# Reading a minibinder's interface with a trypanosomatid ACB domain

The binder covers a patch where the target's helices and neighbouring loops present hydrophobic and aromatic side chains among several lysines and arginines. The target is an ACB domain-containing protein from Trypanosomatidae, and the sequence here may be just one domain of it. The binder is a helical miniprotein of 76 residues.

Target sequence: MMSKEENHVPSDEFEHYEKFIGDKKTRPNMSLQQKIEIYGLWCVAVRGKCTQPKPSRLRPIVYGKWLAWKKYEHLDKDKARKMFVEHAKKILGKSKL

Starting binder: MSSEELFESVKKEFLKIYDKYGGRNGALKDPKSKNYLKFAEEVWDLLDKVKDDYDLSDDEVEKIEERLLKVIKKMN

The predicted pose of the binder on its target:
Amino acid sequence: MMSKEENHVPSDEFEHYEKFIGDKKTRPNMSLQQKIEIYGLWCVAVRGKCTQPKPSRLRPIVYGKWLAWKKYEHLDKDKARKMFVEHAKKILGKSKL
Amino acid sequence: MSSEELFESVKKEFLKIYDKYGGRNGALKDPKSKNYLKFAEEVWDLLDKVKDDYDLSDDEVEKIEERLLKVIKKMN
């Protein structure tokens, strides 16, 4: 298996979009699908594989967030960082326009 | 808006989602079901919007969710 560095995202670029998406004053409105993608990719980018067990209680928010994390857990951190930045740029509707 | 007025407003929207996915007909008893997955995602979406609109903490949103779950527990 060939190891490549093309998925590397500079720390300052990741932190820029993390801050922009996380701040209520700068955060764009997001559809449900966009929230799932952004949250899931962020979880993997910061934490890696989902190590939390399936929630033991039927709590929709906790379960929905856990599902989003599980959806992307197959990605390594560098790939998740890259995809987070790509999705954040698309959501802002500003890149390449 | 008082916290009770907020809760009653959110409860109204929550029950629309609950009904949309067949909650009153028992369709939400299995958390692995497709209907439950969609219900959970739409509840997350609802409460995330409420969090932003009313500048709530994560703890405050979780308490609202807990109260909502008690409401539908009584309907079973």

All structures and outcomes here are computed, with binding predicted from a model's assessment of the interface and never measured. Each trial makes one or two substitutions in the current lead, the best design up to that point, and is judged against it. Substitutions are always in the binder.

## Helices 2 and 3 against target residues 59 to 67

Trial 1 makes L37F and E66K, which together are expected to help. On helix 2, binder L37 rests against target Y63 and L67, and phenylalanine keeps both partners. Position 66, on helix 3, has no lasting contact with either charge. Neither substitution can be credited alone, and both enter the current lead.

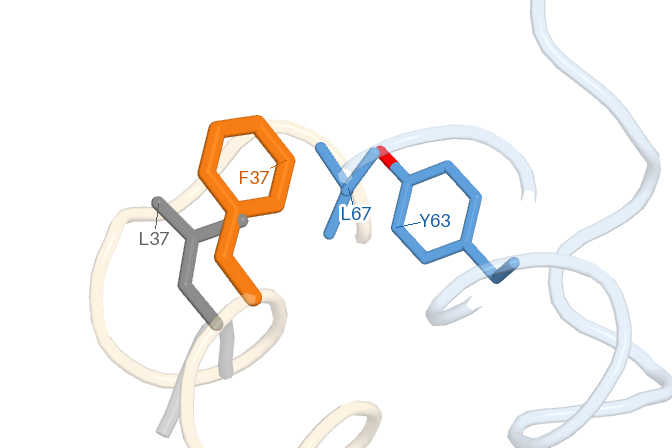
L37F beside target Y63 and L67, with the old side chain in gray, the new one in orange and target residues in blue. These views use one predicted model apiece and draw its polar contacts as dashes; only those that persist from model to model count as bonds in the text.

In trial 2, L69F is expected to hurt badly. Binder L69, on helix 3, lies against target P60, and with phenylalanine there the binder cannot be placed reliably. The ring may be too bulky for the space, and leucine stays.

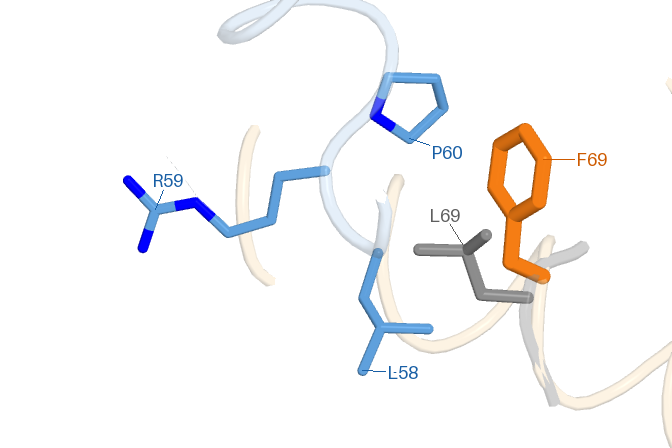
L69F with target L58, R59 and P60.

Trial 3 tries A40Y, which is expected to hurt greatly. The small helix 2 alanine sits against target P60 and Y63, whereas the tyrosine variant has no dependable binding mode. The backbones probably approach too closely here to admit a large ring, so alanine is retained.

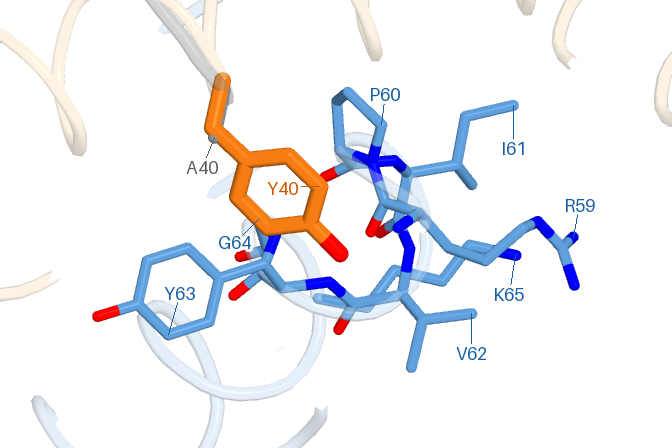
A40Y overlaid on the earlier pose, with target R59 through K65.

E65D, in trial 4, is expected to hurt. On helix 3, binder E65 touches target R59, P60 and I61, forms a salt bridge with R59 and hydrogen-bonds to the I61 backbone. Aspartate keeps only the R59 interactions. The binder shifts and picks up contacts elsewhere, but its F37 leaves target Y63 and L67, and its P31 loses a backbone hydrogen bond to Y63. Aspartate has the same charge and is one methylene shorter, so reach appears to matter. Glutamate stays.

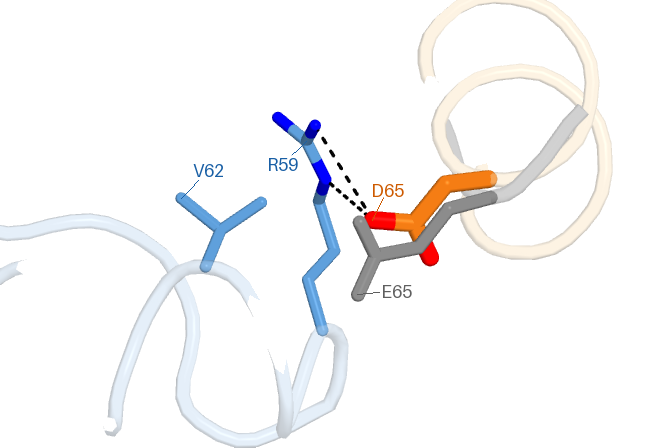
E65D with target R59 and V62, the old binder overlaid on the new pose.

Trial 5 introduces F37K, and it is expected to help. Lysine lies against target Y63 and L67, as phenylalanine did, so the contacts do not explain the gain. Its hydrocarbon stem may supply the packing while its charged tip stays in water. The current lead now carries K37 and K66.

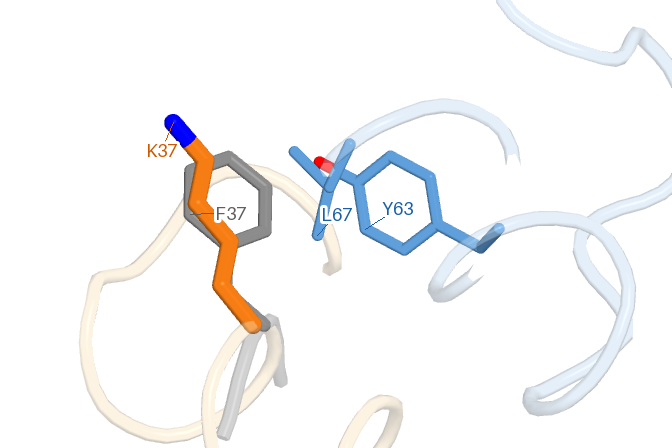
F37K beside target Y63 and L67.

## The central hydrophobic patch and its flanks

Trial 6 pairs K29P with W44E, a combination expected to hurt severely. Binder K29 is a loop residue with no stable partner, while W44, on helix 2, nestles among target K35, I36, Y39, I61, G64, K65 and A68. The variant yields no trustworthy complex and is dropped. Losing the tryptophan is the likelier cause, though this trial cannot separate the two.

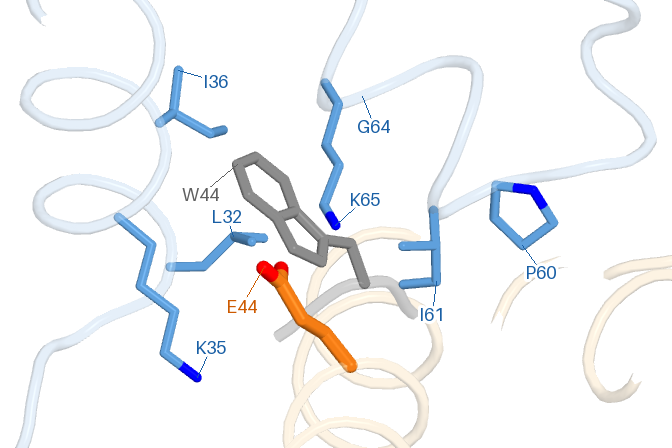
W44E among target residues including K35, I36, I61 and G64.

In trial 7, A27S and L69V are expected to hurt greatly. Binder A27, in the loop, makes no persistent contact, and L69 meets target P60. The variant's placement is uncertain, and it is set aside. Valine is shorter than leucine and less suited to helices, but the serine could also contribute.

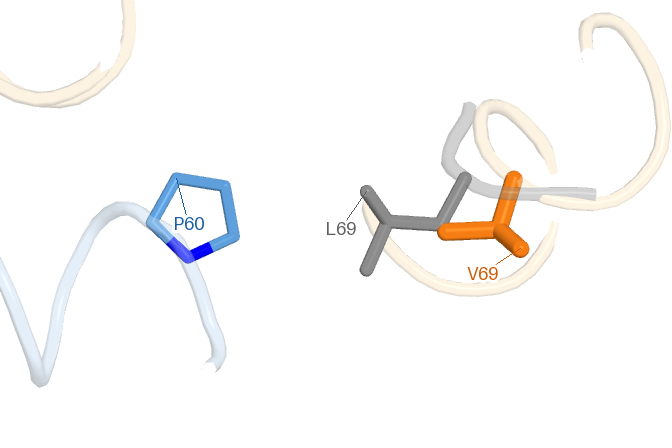
L69V overlaid on the earlier pose, near target P60.

Trial 8 combines W44E with E62D and is expected to hurt badly. Besides removing the central ring, it shortens a helix 3 glutamate that leans on target R59. No reliable arrangement emerges, leaving the effect of E62D unresolved. Neither substitution is kept.

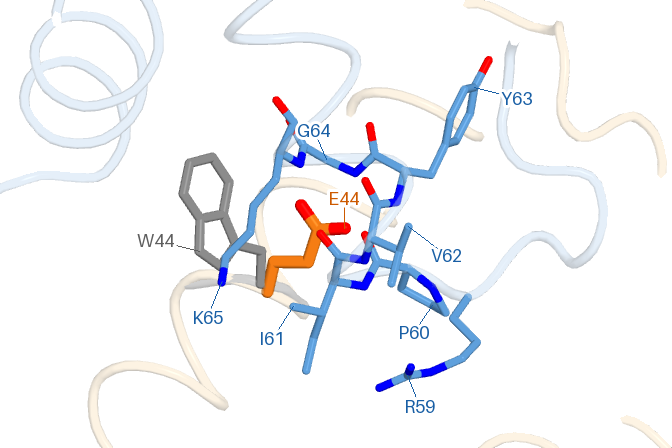
W44E overlaid on the earlier pose, with target R59 through K65.

E62D and L69V come together in trial 9, where they are expected to hurt severely. The original side chains touch target R59 and P60 respectively, and the variant cannot be positioned with confidence. L69V has now been rejected with two different companions, which casts suspicion on it without isolating it.

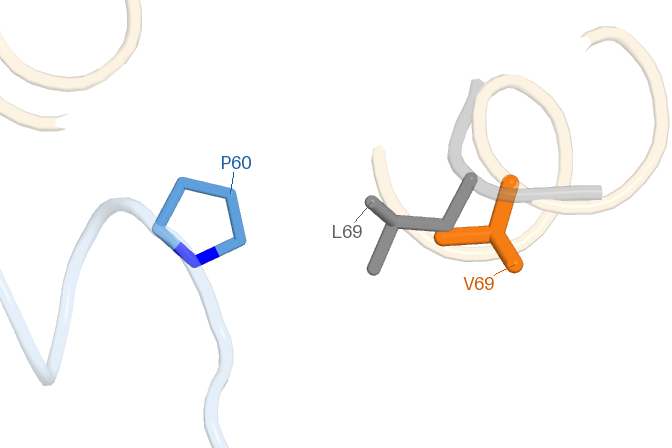
L69V and target P60, with the variant superimposed on the earlier pose.

Trial 10 makes W44E alone, and this is expected to hurt greatly. The tryptophan's broad contact, spanning target K35 to Y39 and I61 to A68, gives way to an uncertain complex. This substitution is therefore enough to account for trials 6 and 8. Even with target lysines nearby, a carboxylate seems a poor replacement for a large, flat ring that covers hydrophobic surface. W44 stays.

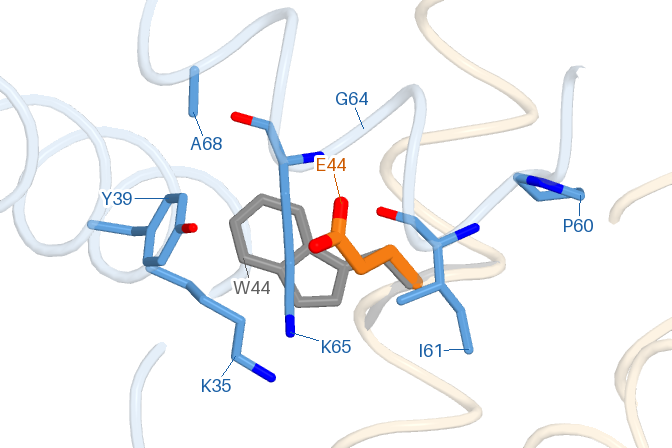
W44E overlaid on the earlier pose, with target residues including Y39, I61, K65 and A68.

For trial 11 the substitutions are D48Y and E65Y, and the pair is expected to hurt badly. Binder D48, on helix 2, forms a salt bridge with target K35, while E65 engages target R59 and the I61 backbone. The variant has no credible placement and is discarded. Neutral, bulky tyrosines cannot replace those salt bridges, though each one's share of the damage is unknown.

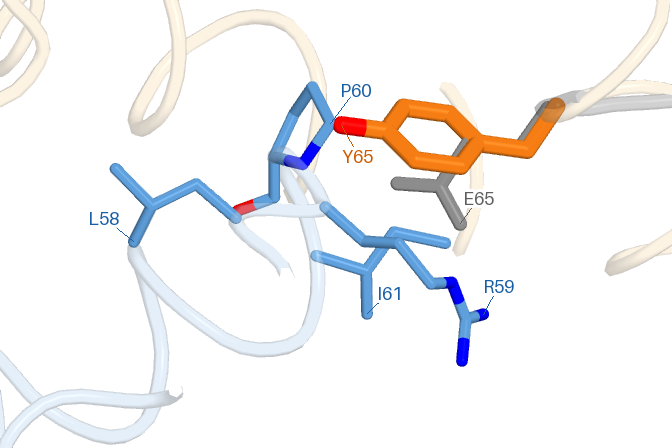
E65Y overlaid on the earlier pose, with target L58 through I61.

## Helix 1, the following loop and the face of helix 2

Trial 12, F14M, is expected to hurt. Neither side chain at this helix 1 position contacts the target consistently. Elsewhere, binder W44 loses touch with target K35, and binder L69 gains target R59. The effect looks indirect, perhaps because phenylalanine supports the binder's own fold, and F14 is retained.

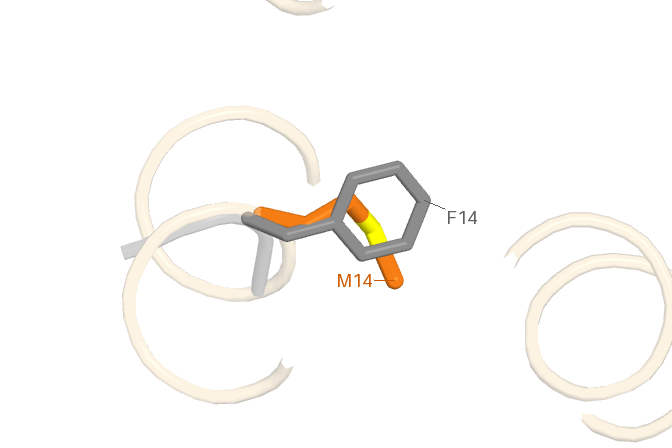
F14M, with no target residue near enough to draw.

Trial 13 brings A40P and D55N, which are expected to hurt. Proline keeps alanine's contacts with target P60 and Y63, but binder P31 and K37 both lose their hold on Y63, and other contacts rearrange around target R57 and L58. In the loop after helix 2, N55 still touches target K24 but lacks aspartate's salt bridge. Proline may distort the helix, although the lost charge cannot be excluded here. Both are dropped.

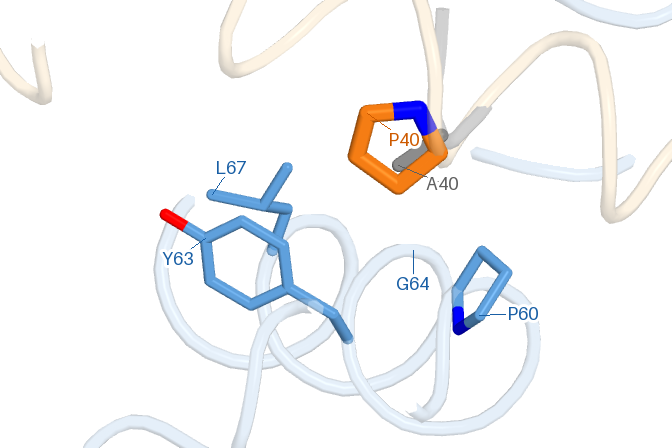
A40P with target P60, Y63, G64 and L67.

Made alone in trial 14, K29P is expected to help. Lysine had no stable contact, and proline only grazes target R57. Its neighbours change more: binder L28 and P31 now lie against R57, and binder Y36 hydrogen-bonds to that residue's backbone. In exchange, binder P31, K37 and L69 give up packing against target L58, Y63 and P60 respectively. Proline restricts the backbone and may hold the loop in a shape that suits R57. P29 joins the current lead, with a benefit that W44E masked in trial 6.

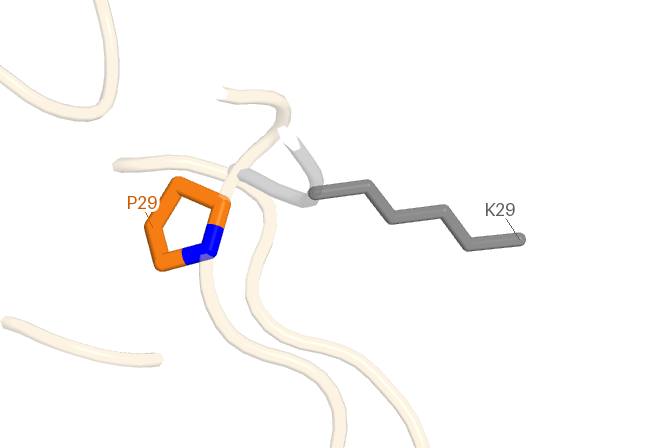
K29P, with no target residue within drawing range.

Trial 15 applies P29A and L47I, and the result is expected to hurt greatly. Binder A29 forms a backbone hydrogen bond to target R57, and I47 on helix 2 touches target I61 as leucine did. The loop contacts rearrange, while binder Y36 and K37 lose their packing against target Y63 and L67 respectively. A looser loop or a beta-branched residue in the helix could be responsible, and neither is kept. A new hydrogen bond does not guarantee a better design.

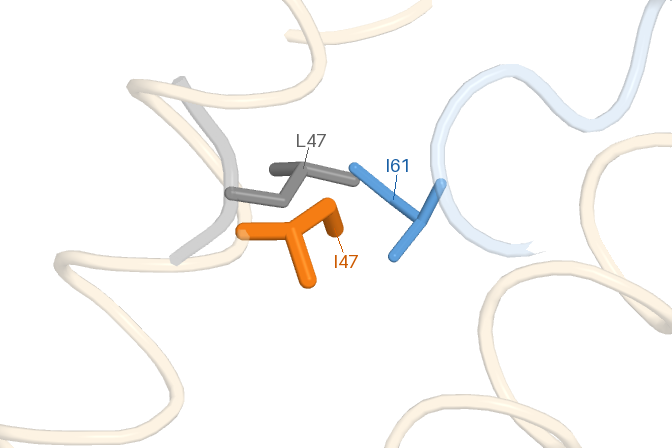
L47I beside target I61.

## Around the edges of the interface

In trial 16, D45N is expected to make little difference. Both helix 2 side chains touch target L32, and the salt bridge to target K35 becomes a hydrogen bond. A neutral polar group may suffice because binder D48 also pairs with K35. The current lead keeps D45.

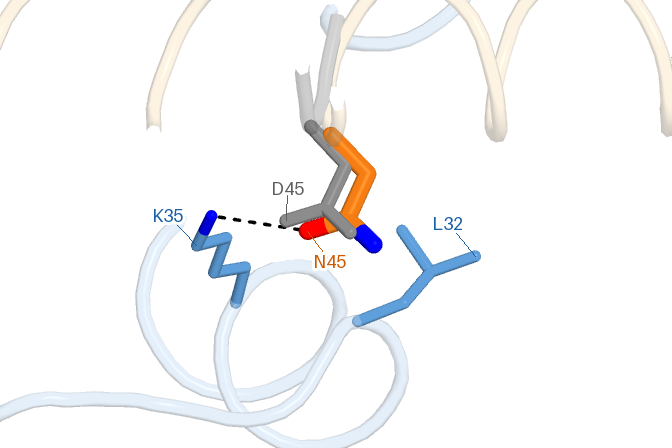
D45N with target L32 and K35.

S9V and K66E, the substitutions of trial 17, are expected to hurt severely. Neither position 9 on helix 1 nor position 66 holds a steady target contact, before or after. Binder E65 stops packing against target R59 and binder L69 regains target P60, which hardly explains so large an effect. Trial 1 also favored the design with K66, but that residue never changes alone. S9 and K66 remain.

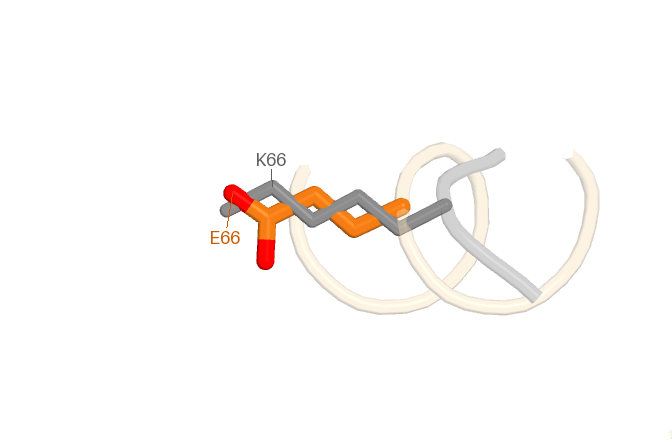
K66E, with no target residue close enough to show.

Trial 18 makes F39N, which is expected to hurt badly. In the current lead, this helix 2 phenylalanine rests on target P60, a contact that asparagine does not maintain. Binder L28 also leaves target R57, while binder L69 returns to P60. The ring may both cover the proline and brace the binder's loop, and it is retained.

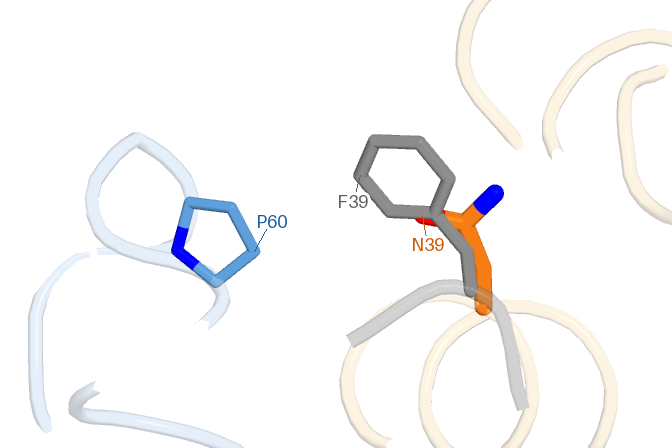
F39N beside target P60.

D55H, in trial 19, is expected neither to help nor to hurt appreciably. The loop aspartate's salt bridge with target K24 becomes a glancing histidine contact. That ion pair probably contributes little, as is common for exposed ones, which also points toward A40P as the problem in trial 13. D55 stays.

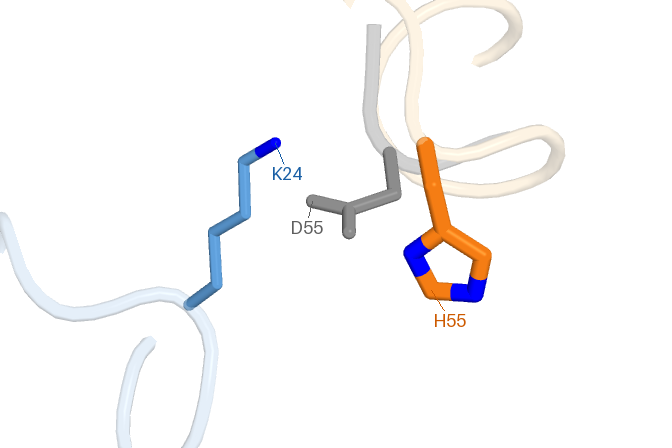
D55H beside target K24.

## What this target wants from a binder

The best design overall comes from trial 14 and differs from the start by K29P, L37K and E66K. It is predicted to bind far better than the starting design, and its interface is modelled with confidence.

Final binder: MSSEELFESVKKEFLKIYDKYGGRNGALPDPKSKNYKKFAEEVWDLLDKVKDDYDLSDDEVEKIEKRLLKVIKKMN

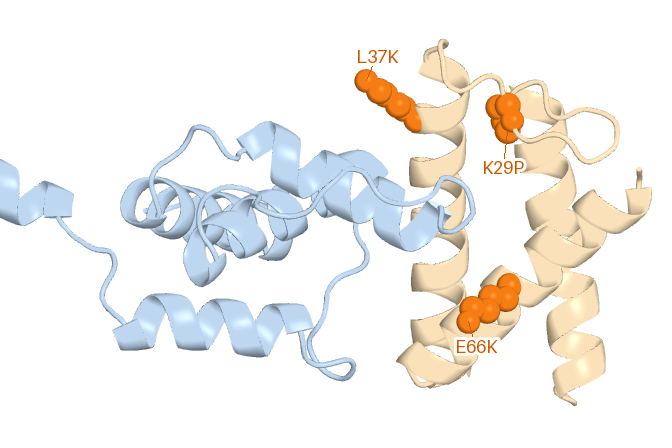
The whole final complex, with the target in pale blue, the binder in pale orange and side chains that differ from the start as orange spheres.

The predictions favor a tryptophan at binder position 44, spread over the target surface around I36, Y39, I61 and G64. Around target P60 they favor a small alanine at binder position 40 and a phenylalanine at 39, with leucine at 69 nearby, where it ends up against target L58. Binder position 65 does best with glutamate, which is long enough to reach both target R59 and the I61 backbone.

Toward the edge, the predictions prefer proline at binder position 29, whose neighbours then engage target R57, and lysine over phenylalanine at 37, beside target L67. Binder D45, D48, D52 and D55 face the target's K24, R27 and K35, although the charge at either 45 or 55 can be removed with little predicted effect.

The changes to avoid are an acid at binder position 44, large rings at 40 or 69, a shorter acid at 65 and a small polar residue at 39. Valine at 69 and proline at 40 are also suspect, on evidence from paired substitutions only. Away from the contact surface, the predictions favor keeping F14 and, less certainly, S9 and K66.